Designing a minibinder for an oily surface on dihydrolipoamide acetyltransferase

How does a small protein get a grip on a patch of oily side chains with charged groups scattered around it? That is the problem on our target, a dihydrolipoamide acetyltransferase from Micrococcales, where a mostly helical site mixes aromatic rings, prolines and leucines with arginines and acids.

Here is the target sequence: MSDPVRVHTSSDASRVGVAPVFVLVHGIGASHRYFGRLHDELARHGDVHAVDLPGFGGLPRPDGPRSIAQLADALASRLDALGVAGAVLVGHSMGAQVVVELAVRHPALVSHLVLLGPVTDPERSSPVVQAWDLFRDMLREPPSANVLVLADYLRCGPRWYLTELPAMLRYPTLDAVRRAPCPVLVVRGADDPVARARWAARVAAAAADGRLLEVAGARHVVQHRRPQETATAITAFVGRRAPSGRSATGRPRDPGGDGHAAPA

And here is our starting minibinder, 82 residues in four helices: SDAEDEFLRELGELLRAVARARARGPDEEEAFALFERLFNILAKHNPGPLRDLLSQFIAEPDEDDTEDERRARQLLRDFLDQ

Folding the sequences together gives this model.
Amino acid sequence: MSDPVRVHTSSDASRVGVAPVFVLVHGIGASHRYFGRLHDELARHGDVHAVDLPGFGGLPRPDGPRSIAQLADALASRLDALGVAGAVLVGHSMGAQVVVELAVRHPALVSHLVLLGPVTDPERSSPVVQAWDLFRDMLREPPSANVLVLADYLRCGPRWYLTELPAMLRYPTLDAVRRAPCPVLVVRGADDPVARARWAARVAAAAADGRLLEVAGARHVVQHRRPQETATAITAFVGRRAPSGRSATGRPRDPGGDGHAAPA
Amino acid sequence: SDAEDEFLRELGELLRAVARARARGPDEEEAFALFERLFNILAKHNPGPLRDLLSQFIAEPDEDDTEDERRARQLLRDFLDQ
């Protein structure tokens, strides 16, 4: 029995079978909320499912720690229940680990991987160093990003955060990316102190079909600071490698919002 | 609870200090001092889980460690030696 995963969907029935399906997966302590801007941009090009993982975003804390594989299986079960297959999975930070693991374990669900600010660089994997890098990032992120992330940290609480942190720090990201069955795009903010340039390059190089993009003027929460540039990169990446029977045709516009607004 | 209320109060005070510091553009010393304050709040209110976490991840210094990495490792050692 999988742990509950909450989903926030924007969809347009007129695009069934012709546009990509995007799944947005947050990092440790966060939620779907810091994807709101990227969600709205991607909703112009396809269906978008932004998720909250167990114990995050205000969801009940599980009774014990969850591995990256357990989070991936819980998400996969939820996507299967939604009838999602061949999706573009977009993971930020720890969410990058979850989507890579999902692709390895459930390849039919995934057509493309997009890894935003992936973690954890083994050269910077001690808990205190990781916490310091995230803290330094916070001091220079826009206030709007910090409000979203800090509110989510309070919703999660320090107990669950500290319970899950070992899973993130110990996950063998490079080994998993080497096994990725699909094209991989790594995106980092050019000023990201957490996913540093050398590490991001190693992640992209580990994939059989990997690419790296750096986004000027962004740090760790690149999808919030530069949502249009990030969405453009994702849609261009998918358009070159669209799954059979799916393509980035774009056009029908959903009204903006929290990903559940329907056109009037 | 009184303990949970005190945690949230201390965290709120730290977040206000962080906001003031970022408006000034803090140097690395000010940034680390604020981080150390956060660490001490967590250690005060979650000592067991934090100690267990850090004990699992004791690692040898890398020859490529930066100064802030060495300082962060020292913070870890000091906490575990209490």

Nothing is measured in a lab here; every structure and every outcome is a computed prediction. We compare each variant with the best design so far, which I'll call the incumbent.

We begin in helix 2. The binder with F32I is a weaker predicted hit than the incumbent. Its original phenylalanine rests against the target's W132, one aromatic ring on another. With isoleucine, the binder cannot be placed reliably on the target, so we have no new contacts to inspect. My inference is that a short, branched side chain covers the broad tryptophan less well than a ring does.

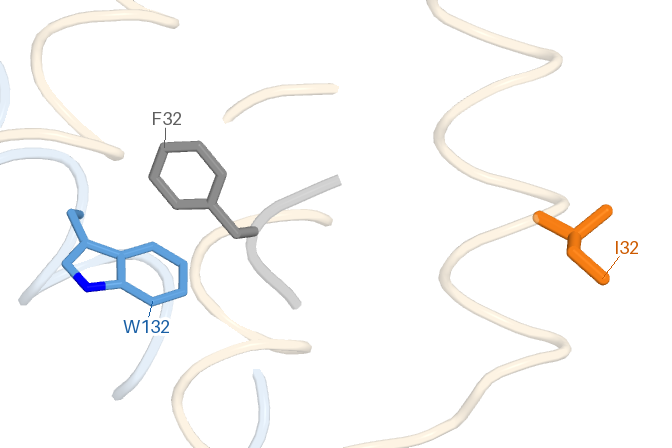
F32I beside target W132, with the old side chain in gray, the new one in orange and the target in blue. Dashes in these pictures mark polar contacts in a single prediction; the text counts only contacts that most of the models share.

Modeling suggests that, upon R22I, the binder loses affinity for the target. This arginine reaches out from helix 1 and hydrogen bonds to the backbone of target L139 and E141, where a helix gives way to a loop. Helix ends often leave carbonyl oxygens available, and arginine is well built to donate to them. The variant's binding geometry is uncertain, but an isoleucine side chain cannot make those bonds, which plausibly accounts for the loss.

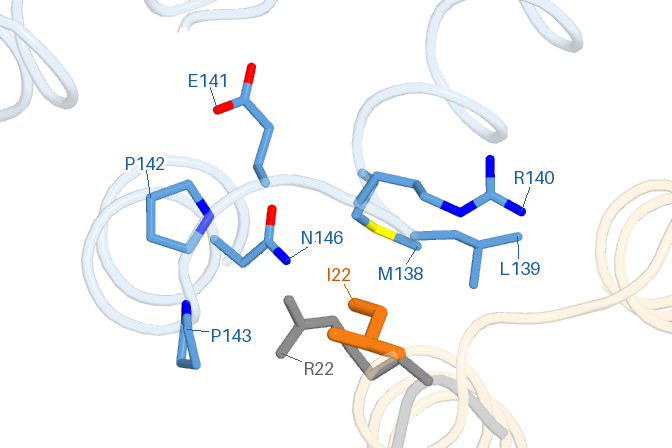
R22I beside the target stretch from M138 to P143, with N146.

As a result of F35Y, predicted affinity decreases sharply. In the incumbent, F35 projects from helix 2 into a nonpolar cluster made by target V128, A131, W132 and F135. Tyrosine adds only a hydroxyl, yet no dependable complex emerges. Perhaps there is no room for the extra oxygen, or perhaps it would be buried without a hydrogen-bond partner.

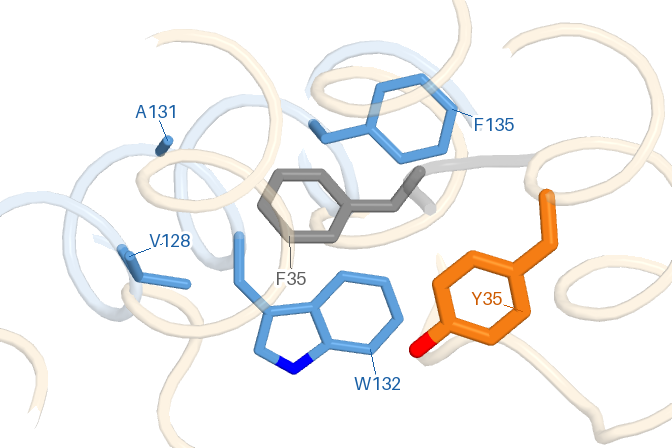
F35Y among target V128, A131, W132 and F135.

What F57M does to predicted binding is weaken it. F57 sits in the loop after the binder's third helix, lying against target P127, P166, L169 and R170. Aromatic faces pair well with proline rings, and this one has a proline from each of two target segments. Methionine is hydrophobic too, but flexible and without a flat face. That may be the trouble, though the model gives no trustworthy view of where it goes.

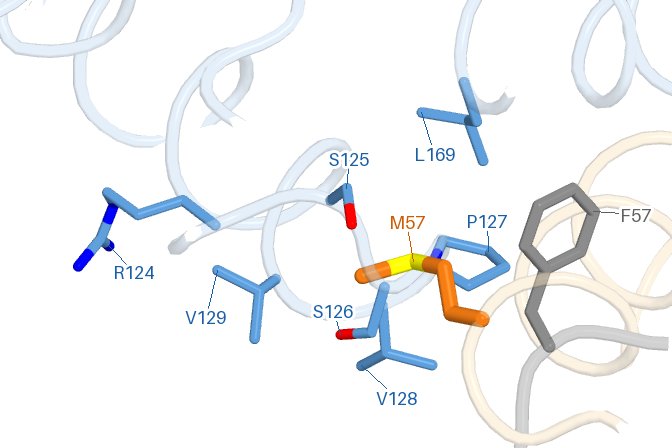
F57M with target R124 through V129 and L169.

The summary for F35I is a large predicted setback. We are back at the ring that meets target V128, A131, W132 and F135, and again the variant has no well-defined bound arrangement. Isoleucine is entirely nonpolar, so a buried hydroxyl cannot explain this one. Taken with tyrosine, it suggests that the site selects for the size and shape of phenylalanine.

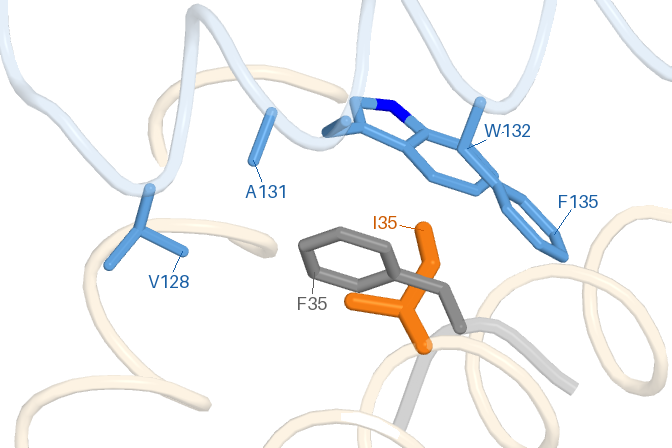
F35I among target V128, A131, W132 and F135.

The binder with F57I is predicted to be a much weaker hit than the incumbent. The ring that lay against target P127, P166, L169 and R170 is gone, and we cannot say what contacts replace it. Why would isoleucine cost more than methionine? It branches right beside the backbone, so it may have less reach and less freedom to adapt within this loop.

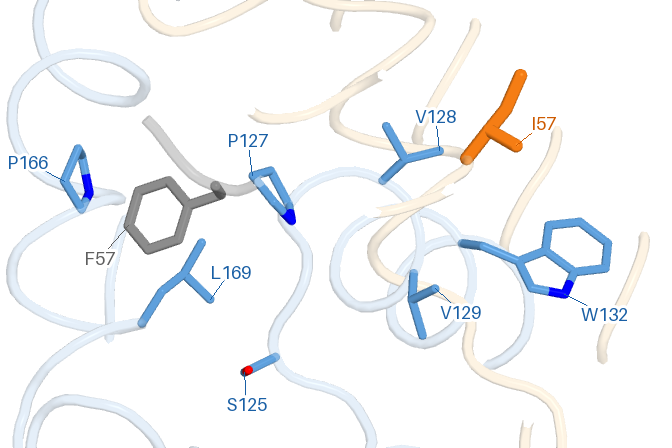
F57I with target residues including P127, V128, P166 and L169.

Modeling suggests that, upon F57Q, the binder loses affinity. Glutamine puts a polar amide in place of the ring that covered the target's prolines, and the resulting complex is again uncertain. Notice, though, that the penalty resembles methionine's and is smaller than isoleucine's. Oiliness alone does not give that order. A reading that fits all three is that the ring is preferred and a flexible chain with no branch near the backbone is the less damaging substitute. The starting design is still our incumbent.

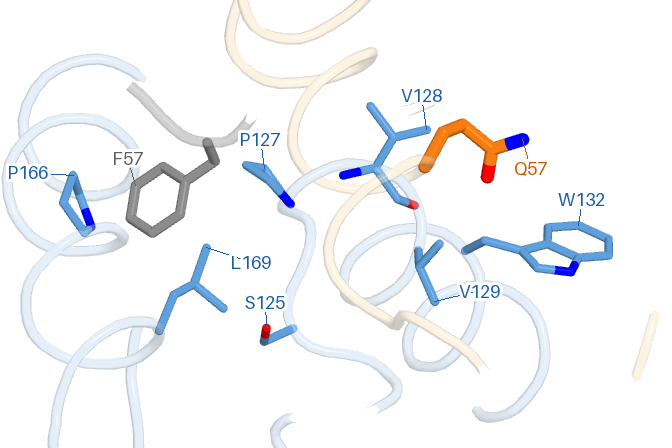
F57Q with target residues including P127, V128, P166 and L169.

As a result of R73K, predicted affinity increases substantially. The arginine, in helix 4, only grazes target S126, whereas the lysine settles against target V129. Both residues are positive, so net charge is not the difference. Lysine has a slender hydrocarbon stem and a small charged tip, and it may fit alongside valine more easily than a chain ending in a broad guanidinium. That is a modest contact for so large an effect, and it may not be the whole explanation. We carry R73K forward in the new incumbent.

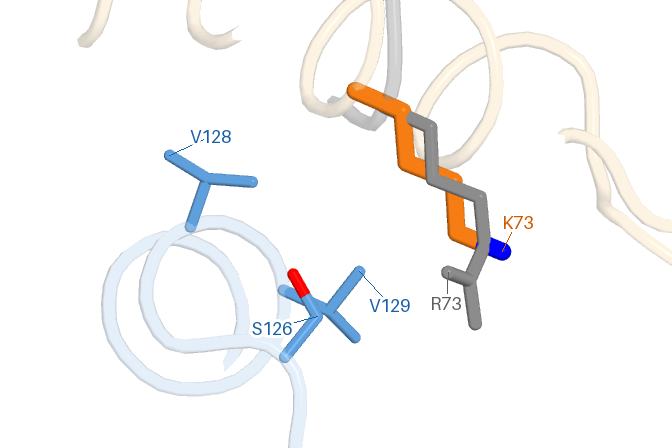
R73K beside target S126, V128 and V129.

What L54F does to binding, in the prediction, is weaken it. L54, in helix 3, touches target P127. Phenylalanine keeps that contact and also reaches target V128, but the binder's neighboring L53 loses its own hold on P127. The larger ring seems to gain ground at its neighbor's expense. Reaching more of the target with one side chain need not improve the fit as a whole, and we keep leucine.

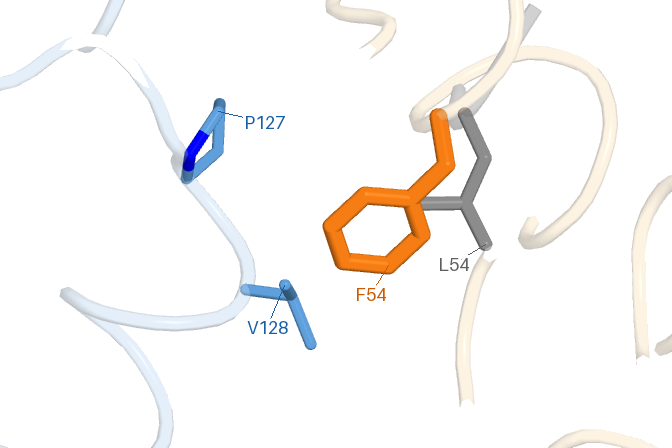
L54F beside target P127 and V128.

The summary for L53V is a neutral change in predicted binding. This helix 3 leucine contacts target P127, L165 and P166. Valine keeps P166, gives up the other two and picks up target L162, while binder P49 loses its contact with L162. Apparently this nonpolar stretch accepts more than one packing arrangement. With no clear gain, the incumbent stays.

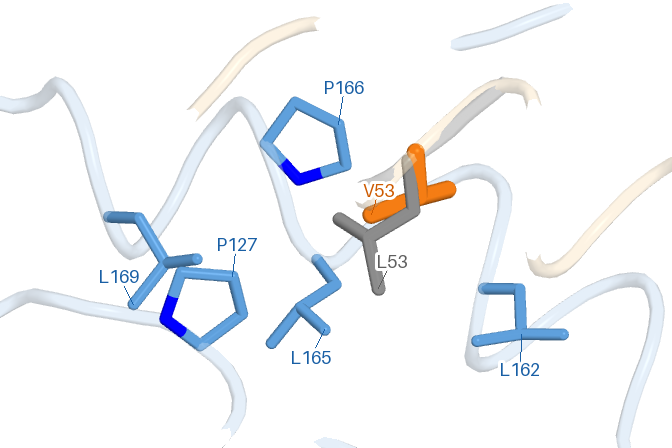
L53V among target P127, L162, L165, P166 and L169.

The binder with D68A is a stronger predicted hit than the incumbent. Position 68, in helix 4, lies against target W132 both before and after. The likely benefit is that a carboxylate, which prefers to stay in water, gives way to a methyl group that is comfortable on an aromatic ring. Alanine also favors a helix more than aspartate does. Next door, binder E69 loses contact with target V129 and comes close to the like charge of target D133, but the variant comes out ahead regardless. The incumbent now carries R73K+D68A.

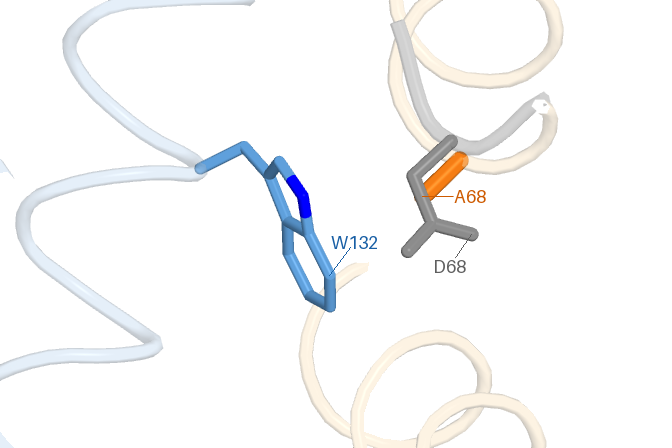
D68A beside target W132.

Modeling suggests that, upon F35I in this new background, the binder loses a great deal of affinity. Here F35 contacts target A131, W132 and F135, and replacing it once more leaves no credible bound structure. The two favorable changes in helix 4 evidently do not make up for the missing ring in helix 2.

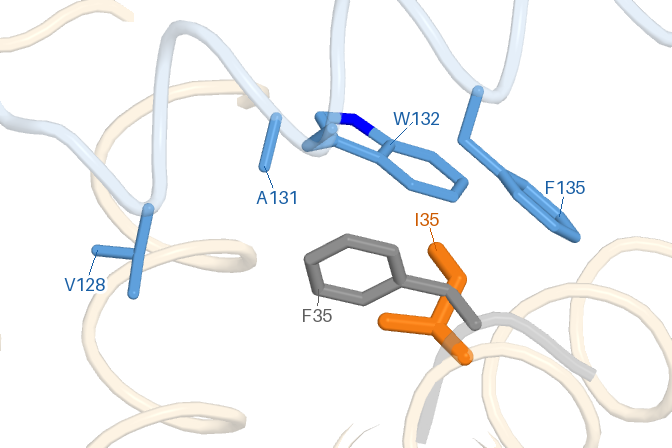
F35I with target V128, A131, W132 and F135.

With L11I, predicted affinity holds. L11, in helix 1, only brushes target L154, and isoleucine makes no consistent contact with the target. The leucine probably contributes little across the interface, so exchanging it for an equally nonpolar isomer costs little. We leave the incumbent as it is.

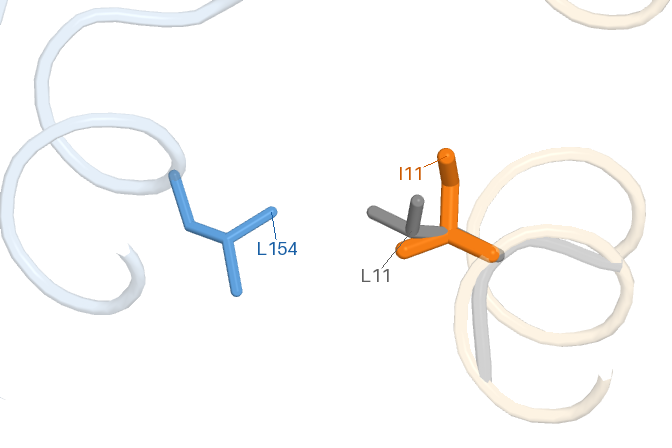
L11I near target L154.

What F32S does to predicted binding is weaken it severely. The change removes the ring that rests on target W132, and the model no longer settles on a convincing complex. Serine is small and polar, offering tryptophan almost no nonpolar surface. Isoleucine costs less at this position, although in an earlier background. Together they suggest that hydrophobic bulk does part of the job and an aromatic ring does it better.

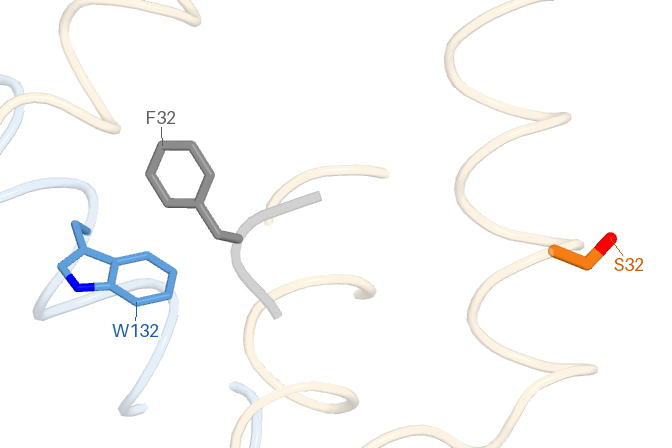
F32S beside target W132.

The summary for A31G is a change predicted to be neutral. The alanine's methyl group, on helix 2, sits against target W132, while glycine makes only glancing contact with target W132, F135 and L139. You might expect a penalty, since glycine also tends to loosen helices, but this methyl appears dispensable. Residues that touch the same tryptophan need not matter equally. The incumbent keeps alanine.

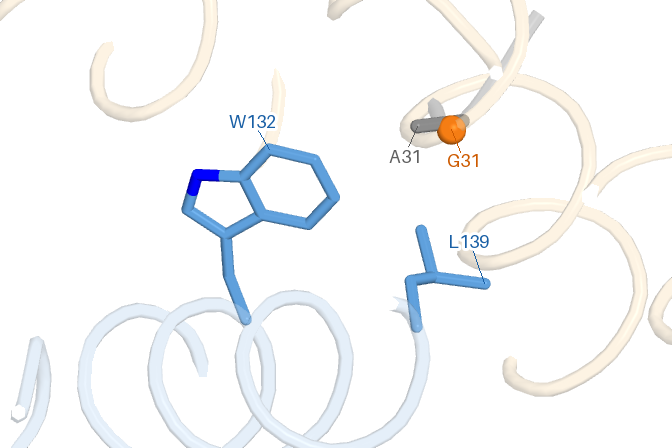
A31G near target W132 and L139.

The binder with L53V, this time on top of R73K+D68A, is predicted to be a hit comparable to the incumbent. Leucine again meets target P127, L165 and P166. Here valine holds on to both prolines and trades L165 for target L162, while binder Q56 no longer rests against target R170. The details differ from the earlier valine variant, but both suggest that a smaller nonpolar side chain can find alternative partners along this stretch. The incumbent is unchanged.

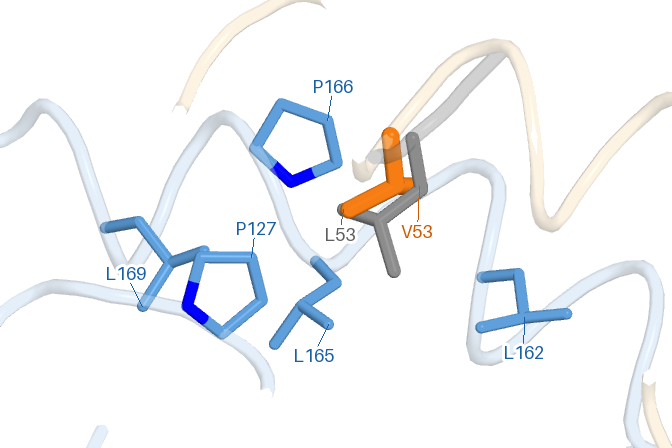
L53V among target P127, L162, L165, P166 and L169.

Modeling suggests that, upon L34W, the binder loses much of its affinity for the target. Leucine and tryptophan both contact target F135 from helix 2, and the differences appear elsewhere. Binder L8 and L11 gain contacts with target L154, but binder R22 loses its hydrogen bond to the backbone of target M138, and binder P49 comes away from target R159. I infer that the bulky indole shifts how the binder sits, and that the new contacts do not repay the disturbance.

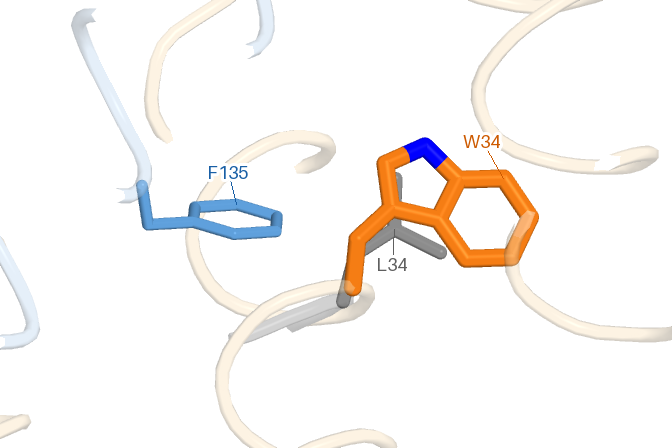
L34W beside target F135.

The best design overall is therefore R73K+D68A, which ranks far above the start and has a confidently predicted interface. Here is its sequence: SDAEDEFLRELGELLRAVARARARGPDEEEAFALFERLFNILAKHNPGPLRDLLSQFIAEPDEDDTEAERRAKQLLRDFLDQ

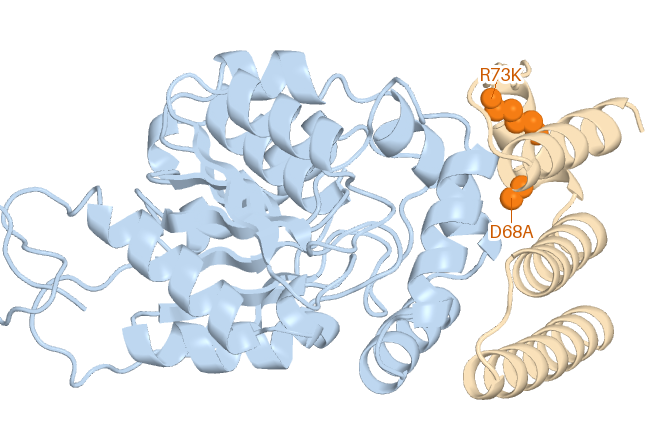
The whole final complex, with the target in pale blue, the binder in pale orange and the changed side chains, A68 and K73, as orange spheres.

So what does this target want from a binder? The predictions favor phenylalanine at three binder positions: F35 among target A131, W132 and F135, F32 against target W132, and F57 on the patch around target P127 and P166. Every replacement tried at these positions does worse. The predictions also favor arginine at binder position 22, where it can donate hydrogen bonds to the target backbone at a helix end. Along helix 4, they prefer a small nonpolar alanine at 68 beside target W132, and lysine over arginine at 73 beside target V129.

There is some latitude at binder positions 11, 31 and 53, at least for the conservative changes tried. What the predictions advise against is trading the key rings for branched, flexible or polar side chains, adding even a hydroxyl at position 35, and putting large aromatics in place of the leucines at 34 and 54. On this surface, a hydrophobic side chain is favored when its shape also suits the space.